# Nanobody mutations against a Spirulina CheW-like domain-containing protein

The starting design is a nanobody (VHH) directed at a CheW-like domain-containing protein from Spirulina. All structures and binding effects here are computed estimates that no experiment has tested.

Target sequence: MDRDRSSTLQAHQIVCLADPQARLYAEVIQVMPQRQTCWVRPTLLVVADQVYNLDHCPDIIWPIAGFRPALDTEVIPLLGNTAASPLGCQYLRQFLHRLT

Starting binder: EVQLVESGGGVVQPGGSLRLSCVASRITYDILIAAWYRQTPGNQRDWLATIMYNGRTYYADSVKGRFTVSRDNAKNTVYLQMNSLRPEDTALYYCRDDVGGYWGQGTLVTVSS

Numbering runs sequentially along each chain, without an antibody scheme. The binder's CDR1 lies against a target helix carrying R93, L96 and H97, and also reaches strand residue W62. CDR2 meets the target's Q36, P63, H97 and T100, while CDR3 runs along its I61 and W62. Framework residues Y37 and W47 engage the target's R35. Each round mutates the best design so far and is compared with it.

## Round 1: D to F at position 98

The short version for F at 98: much worse predicted binding. In CDR3, D98 rests on the target's I61 and hydrogen-bonds with it backbone to backbone. The variant has no reliable pose and is dropped. A bulky, nonpolar ring may disturb that close pairing.

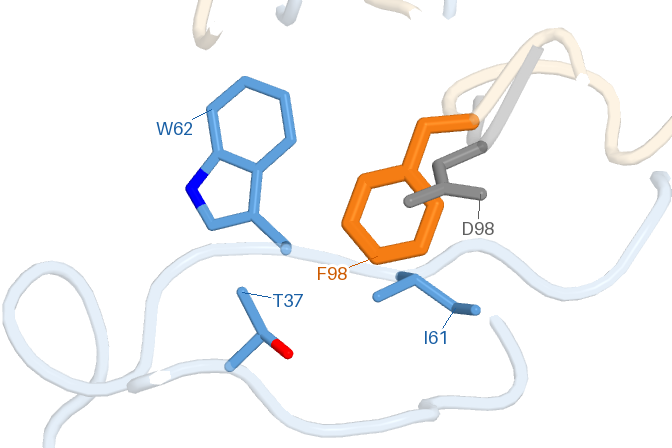
D to F at position 98, overlaid on the earlier pose near T37, I61 and W62, with the old side chain gray, the new one orange and target residues blue. Dashes in these pictures mark polar contacts in a single prediction; a bond that most other predictions lack is treated as absent in the text.

## Round 2: L to H at position 32, I to F at position 33, V to P at position 99

For this combination, predicted binding is far lower. The binder's L32 sits against the target's R93, L96 and H97, while its I33 and V99 touch the target's W62. With all three replaced, no dependable pose emerges, and no single mutation can be blamed.

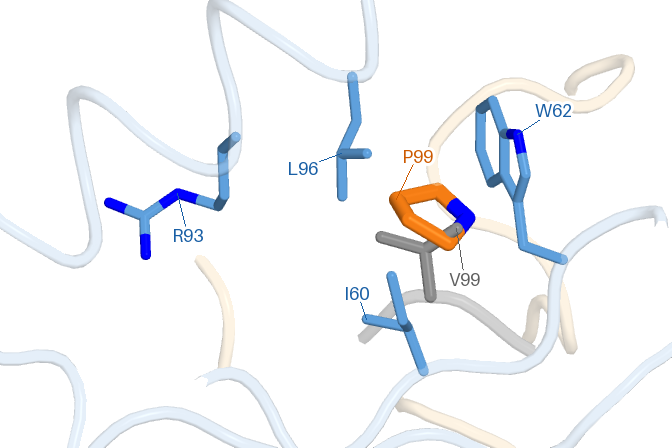
V to P at position 99, with target I60, W62, R93 and L96.

## Round 3: D to E at position 30, L to D at position 32, M to Y at position 52

With these mutations in place, the binder is expected to bind much more loosely. D30 originally hydrogen-bonds to the target's R93 and H97, and M52 leans on its P63. The variant's placement is uncertain. Burying a charge where L32 meets the helix could be costly, but that mutation is not tested alone.

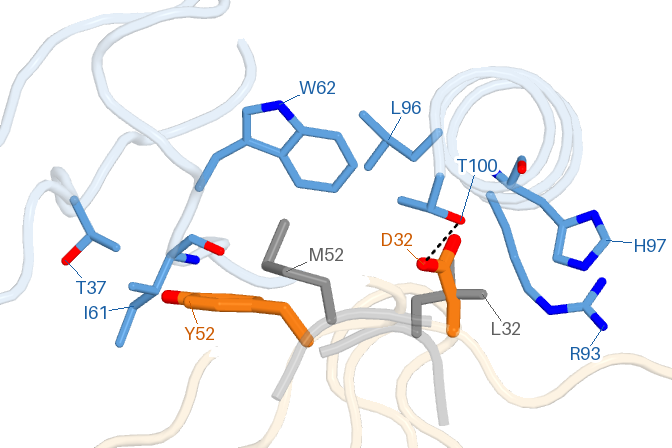
L to D at position 32 and M to Y at position 52, with target residues including W62, L96 and H97.

## Round 4: D to W at position 30

In short, W at 30 is predicted to bind much worse, and it yields no trustworthy pose. D30 bonds to the target's R93 through its backbone, and both bonds with and lies against H97. Tryptophan probably cannot reproduce that compact polar fit.

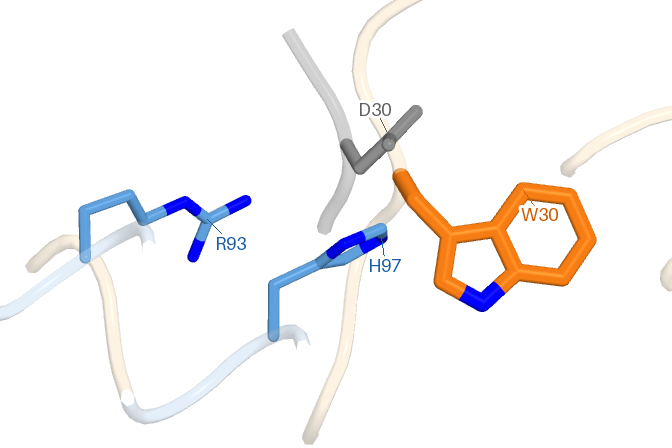
D to W at position 30, with target R93 and H97.

## Round 5: D to E at position 98

For E at 98, modeled binding is far lower. The charge is unchanged and the side chain is just one carbon longer, yet the pose that pairs D98 with the target's I61 gives way to an uncertain one. The contacts do not explain why.

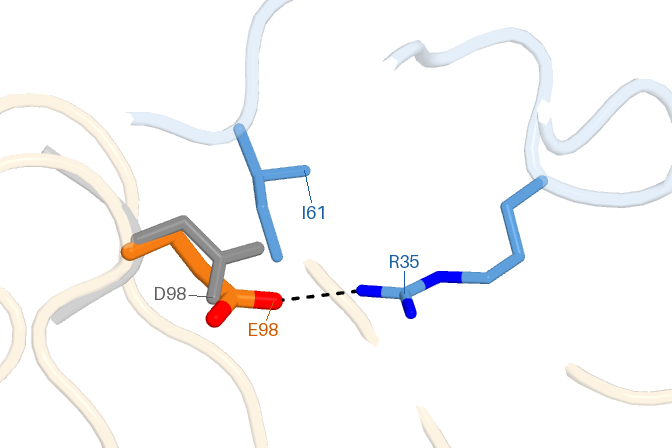
D to E at position 98, with target R35 and I61.

## Round 6: D to Y at position 98

Once Y takes position 98, the binder is predicted to hold the target much more loosely. As with phenylalanine, no convincing pose replaces the pairing with the target's I61. Adding a hydroxyl to the ring does not appear to help.

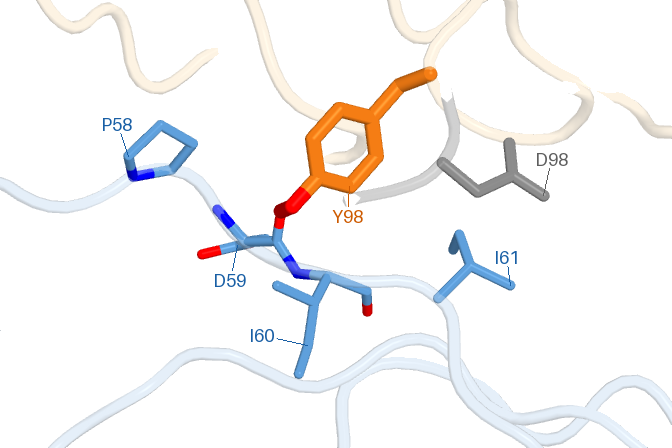
D to Y at position 98, with target P58, D59, I60 and I61.

## Round 7: N to T at position 54

The short version for T at 54: worse binding is expected. In CDR2, N54 only grazes the target's T100, whereas threonine settles against it. That closer contact does not account for the loss, though a β-branched residue might suit the loop's shape less well.

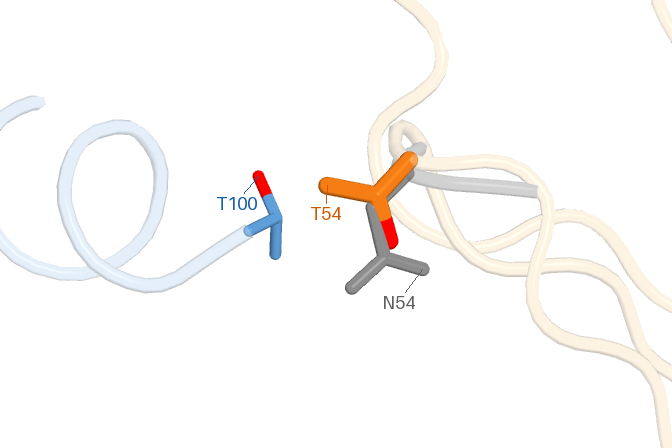
N to T at position 54, with target T100.

## Round 8: Y to S at position 53

For S at 53, predicted binding is lower. The Y53 ring in CDR2 covers the target's H97 and T100. Serine is probably too small to supply that surface, and the variant cannot be placed reliably.

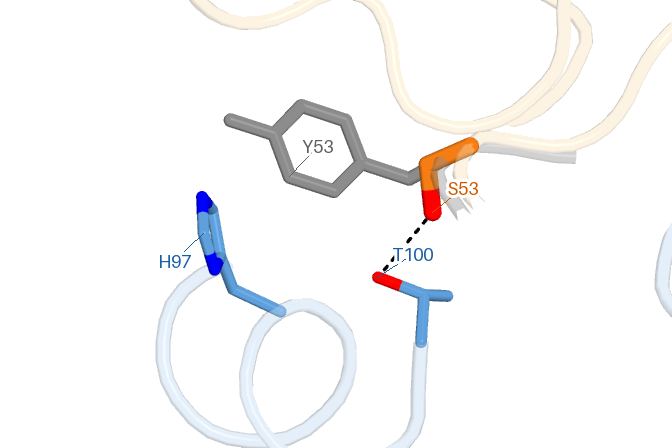
Y to S at position 53, with target H97 and T100.

## Round 9: G to S at position 100

With S at 100, the binder is expected to bind more loosely. Its G100, in CDR3, brushes the target's P58, and serine brushes both P58 and R93. Meanwhile the binder's Y29 loses its hydrogen bond to R93, so even a small side chain here may unsettle a neighboring contact.

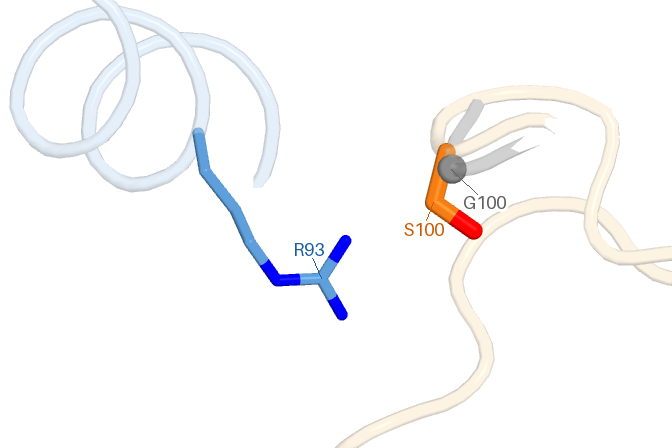
G to S at position 100, with target R93.

## Round 10: D to S at position 30, L to Q at position 32, G to N at position 100

In brief, this set is predicted to bind much worse, with no dependable pose. It removes the D30 carboxylate near the target's H97, makes position 32 polar against the helix and adds bulk to CDR3. Their separate effects are unknown, and the starting design remains the best so far.

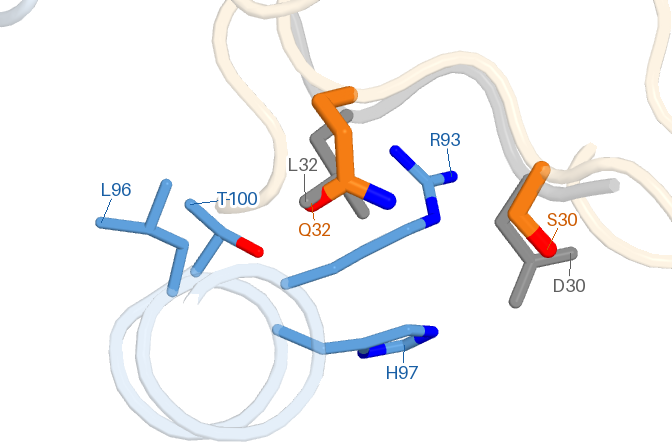
L to Q at position 32 and D to S at position 30, overlaid on the earlier pose near target R93, L96, H97 and T100.

## Round 11: L to I at position 32

For I at 32, predicted binding is higher. Isoleucine keeps leucine's contacts with the target's R93 and H97 but trades L96 for T100, and the binder's M52 now reaches T100 too. Moving the branch point while staying hydrophobic seems to fit this end of the helix better. The mutation is carried forward.

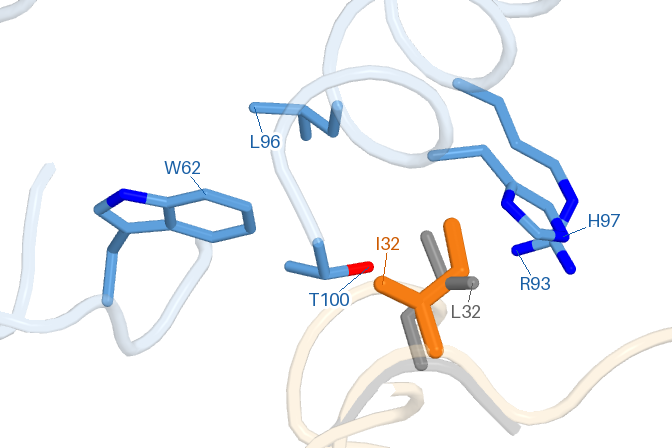
L to I at position 32, with target W62, R93, L96, H97 and T100.

## Round 12: I to P at position 33

Once P occupies position 33, the binder is expected to bind far more loosely. I33 lies against the target's W62, while the proline variant has no reliable pose. Proline reaches less far and constrains the backbone, either of which could spoil this CDR1 contact.

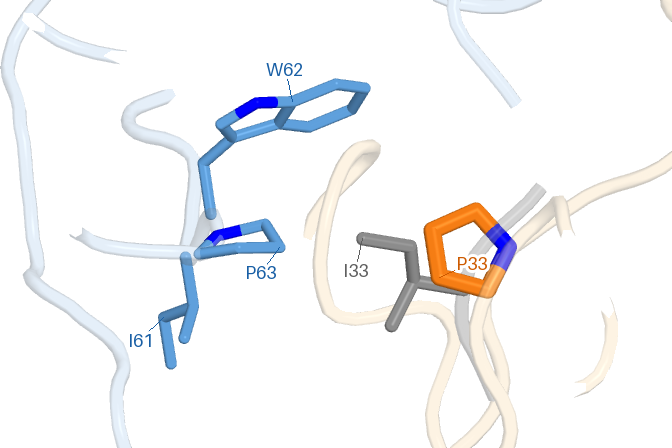
I to P at position 33, overlaid on the earlier pose near target I61, W62 and P63.

## Round 13: Y to E at position 29, I to L at position 32, R to N at position 56

The short version for this trio: much worse modeled binding. Y29 hydrogen-bonds to and rests against the target's R93, but glutamate hardly reaches it despite the opposite charge. L32 returns from the target's T100 to L96, and the binder's M52 also loses T100. Position 56 has no lasting target contact either way. Undoing round 11 probably contributes, as may losing the ring at 29.

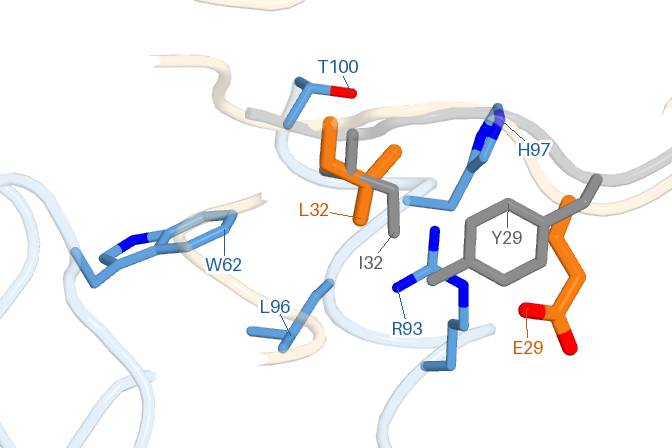
I to L at position 32 and Y to E at position 29, with target W62, R93, L96, H97 and T100.

## Round 14: V to F at position 99

For F at 99, computed binding is far lower. V99 in CDR3 fits against the target's W62, and the variant cannot be placed with confidence. This spot may want a hydrophobic group yet lack room for a ring.

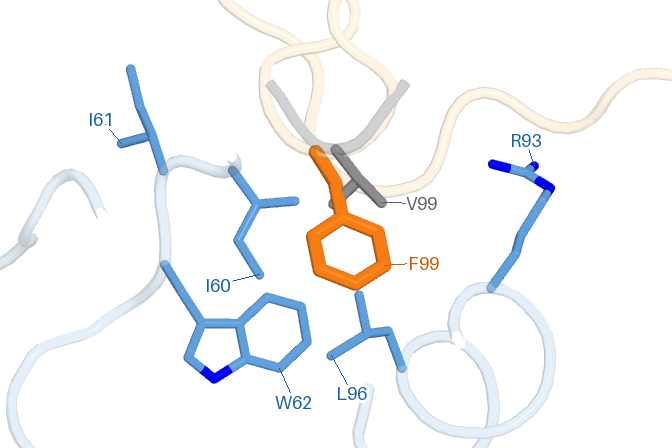
V to F at position 99, overlaid on the earlier pose near target I60, I61, W62, R93 and L96.

## Round 15: Y to F at position 29, I to V at position 32, Y to H at position 58

With this set in place, the binder is predicted to bind more loosely, and in a different pose. F29 makes no lasting contact, V32 lands on the target's H12 and E27, and H58 leaves the target's Q36 to hydrogen-bond with D72 and touch I76. Losing the hydroxyl at 29 and trimming 32 might loosen the grip on the helix, but the mutations are not separated.

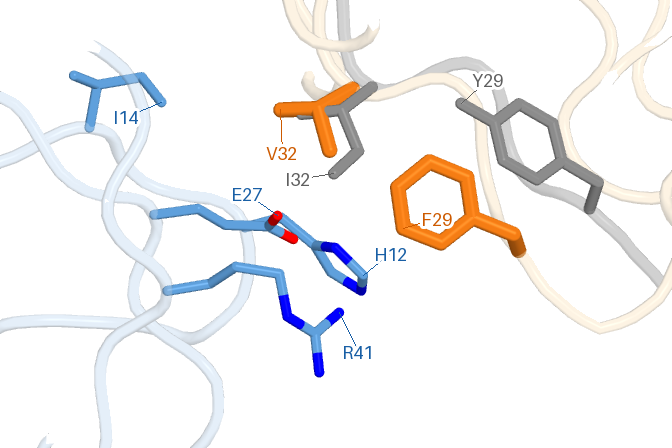
I to V at position 32 and Y to F at position 29, with the old binder overlaid on the new pose near target H12, I14, E27 and R41.

## Round 16: Y to G at position 58

In short, G at 58 is predicted to improve binding. Y58 in CDR2 lies against the target's Q36, while glycine has no persistent target contact. The gain is not explained by a new contact at this position; removing the ring may let nearby residues settle more comfortably. This mutation joins I32 in the best design so far.

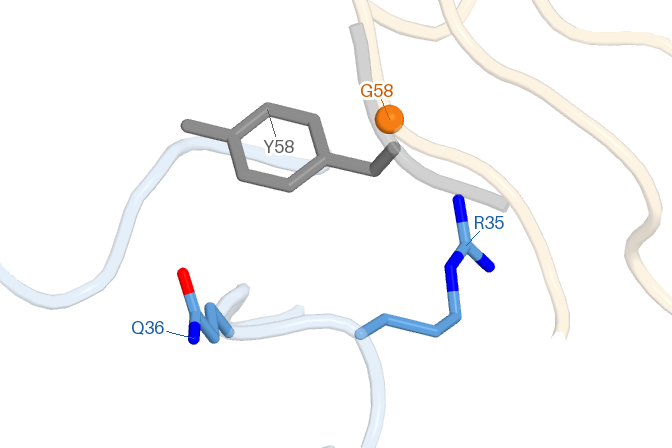
Y to G at position 58, with target R35 and Q36.

## Round 17: R to E at position 96

For E at 96, predicted binding is lower. Both residues only skim the target's I61 from CDR3, and the binder's T50 even gains a hydrogen bond to the target's R35. The contacts leave the loss unexplained, though reversing a charge could disturb the binder's own loop.

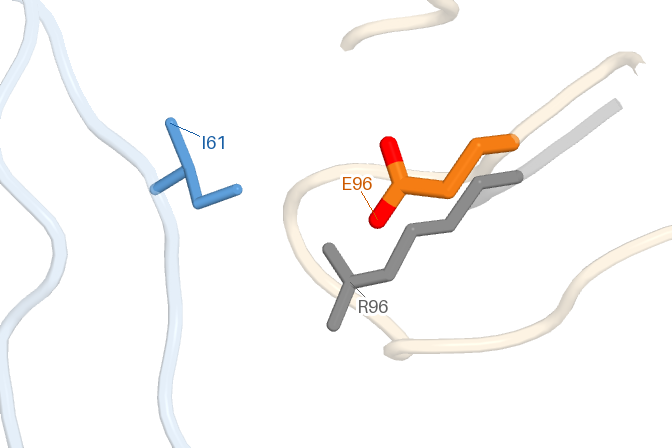
R to E at position 96, with target I61.

## Round 18: I to F at position 33, T to Q at position 50, D to E at position 98

Once these mutations are made, the binder is expected to bind more tightly. Where I33 touches the target's W62, F33 spreads across T37, I61, W62 and P63. T50 scarcely reaches the target's R35, but the longer Q50 hydrogen-bonds to its backbone and side chain. E98 preserves the pairing with I61 and a salt bridge to R35, which D98 also makes by this stage.

The binder's I32 and M52 shift from the target's T100 to W62. Its Y53 regains contact with T100, while N54 loses a backbone hydrogen bond to that residue.

Broader packing and added polar bonds plausibly explain the gain, but no mutation can take the credit alone. F33 appears in a much poorer combination in round 2, and E98 fares badly alone in round 5, so their surroundings seem to matter. All three are carried forward.

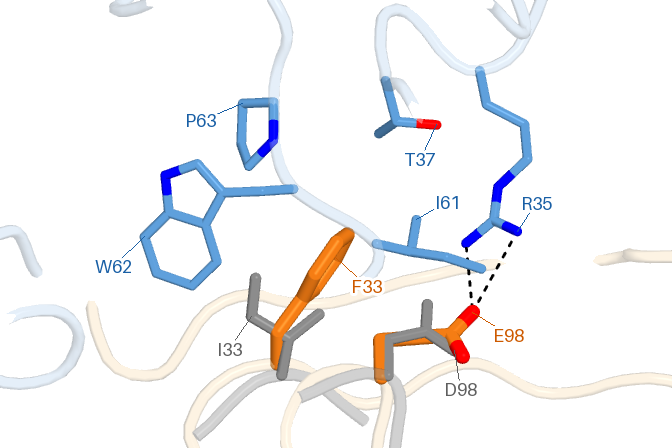
D to E at position 98 and I to F at position 33, with target R35, T37, I61, W62 and P63.

## Round 19: Y to H at position 53

The short version for H at 53: little change in predicted binding. Histidine covers the target's H97 and T100 as tyrosine does. Together with the serine result, this suggests that a flat ring is what counts here. Y53 stays.

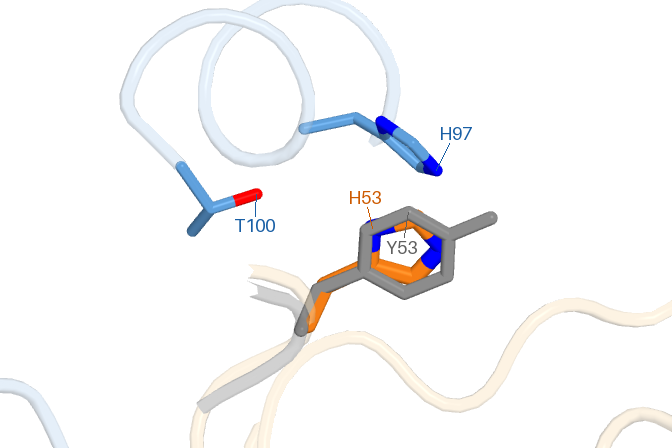
Y to H at position 53, with target H97 and T100.

## The final design

The best design overall comes from round 18 and carries I32, F33, Q50, G58 and E98. It is predicted to bind far better than the start, with a confidently modeled interface.

Final binder: EVQLVESGGGVVQPGGSLRLSCVASRITYDIIFAAWYRQTPGNQRDWLAQIMYNGRTGYADSVKGRFTVSRDNAKNTVYLQMNSLRPEDTALYYCRDEVGGYWGQGTLVTVSS

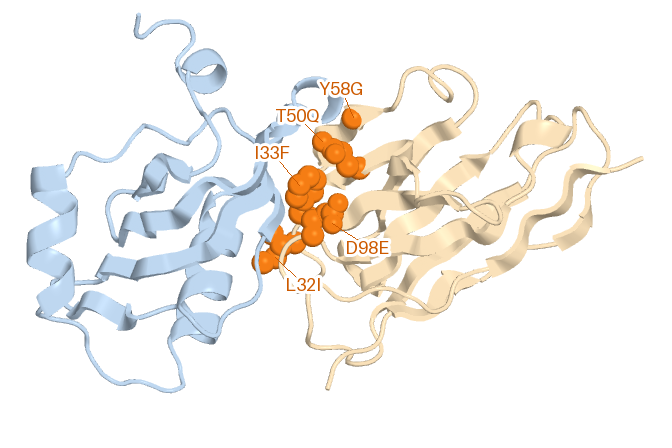
The final complex, with the target pale blue, the binder pale orange and side chains that differ from the start shown as orange spheres.

## What this target wants from a binder

Along the target's R93 and H97 helix, the predictions favor a hydrogen-bonding tyrosine at binder position 29, a compact aspartate at 30, isoleucine at 32 and a ring, Y or H, at 53. Around the target's W62 and P63, they favor hydrophobic cover from M52, a small V99 and, in the final combination, F33.

The target's R35 is best served in these models by polar partners: the binder's Y37 and Q50, plus an acid at 98, with W47 packed alongside. Position 98 also pairs its backbone with the target's I61. Glutamate there is favored only in the company of F33, Q50 and the earlier retained mutations.

The predictions favor glycine at binder positions 58 and 100, and keeping N54 and R96. They argue against large rings at 30, 98 or 99, proline at 33 and serine at 53. Polar residues at 32 also look unpromising, although they appear only alongside other mutations.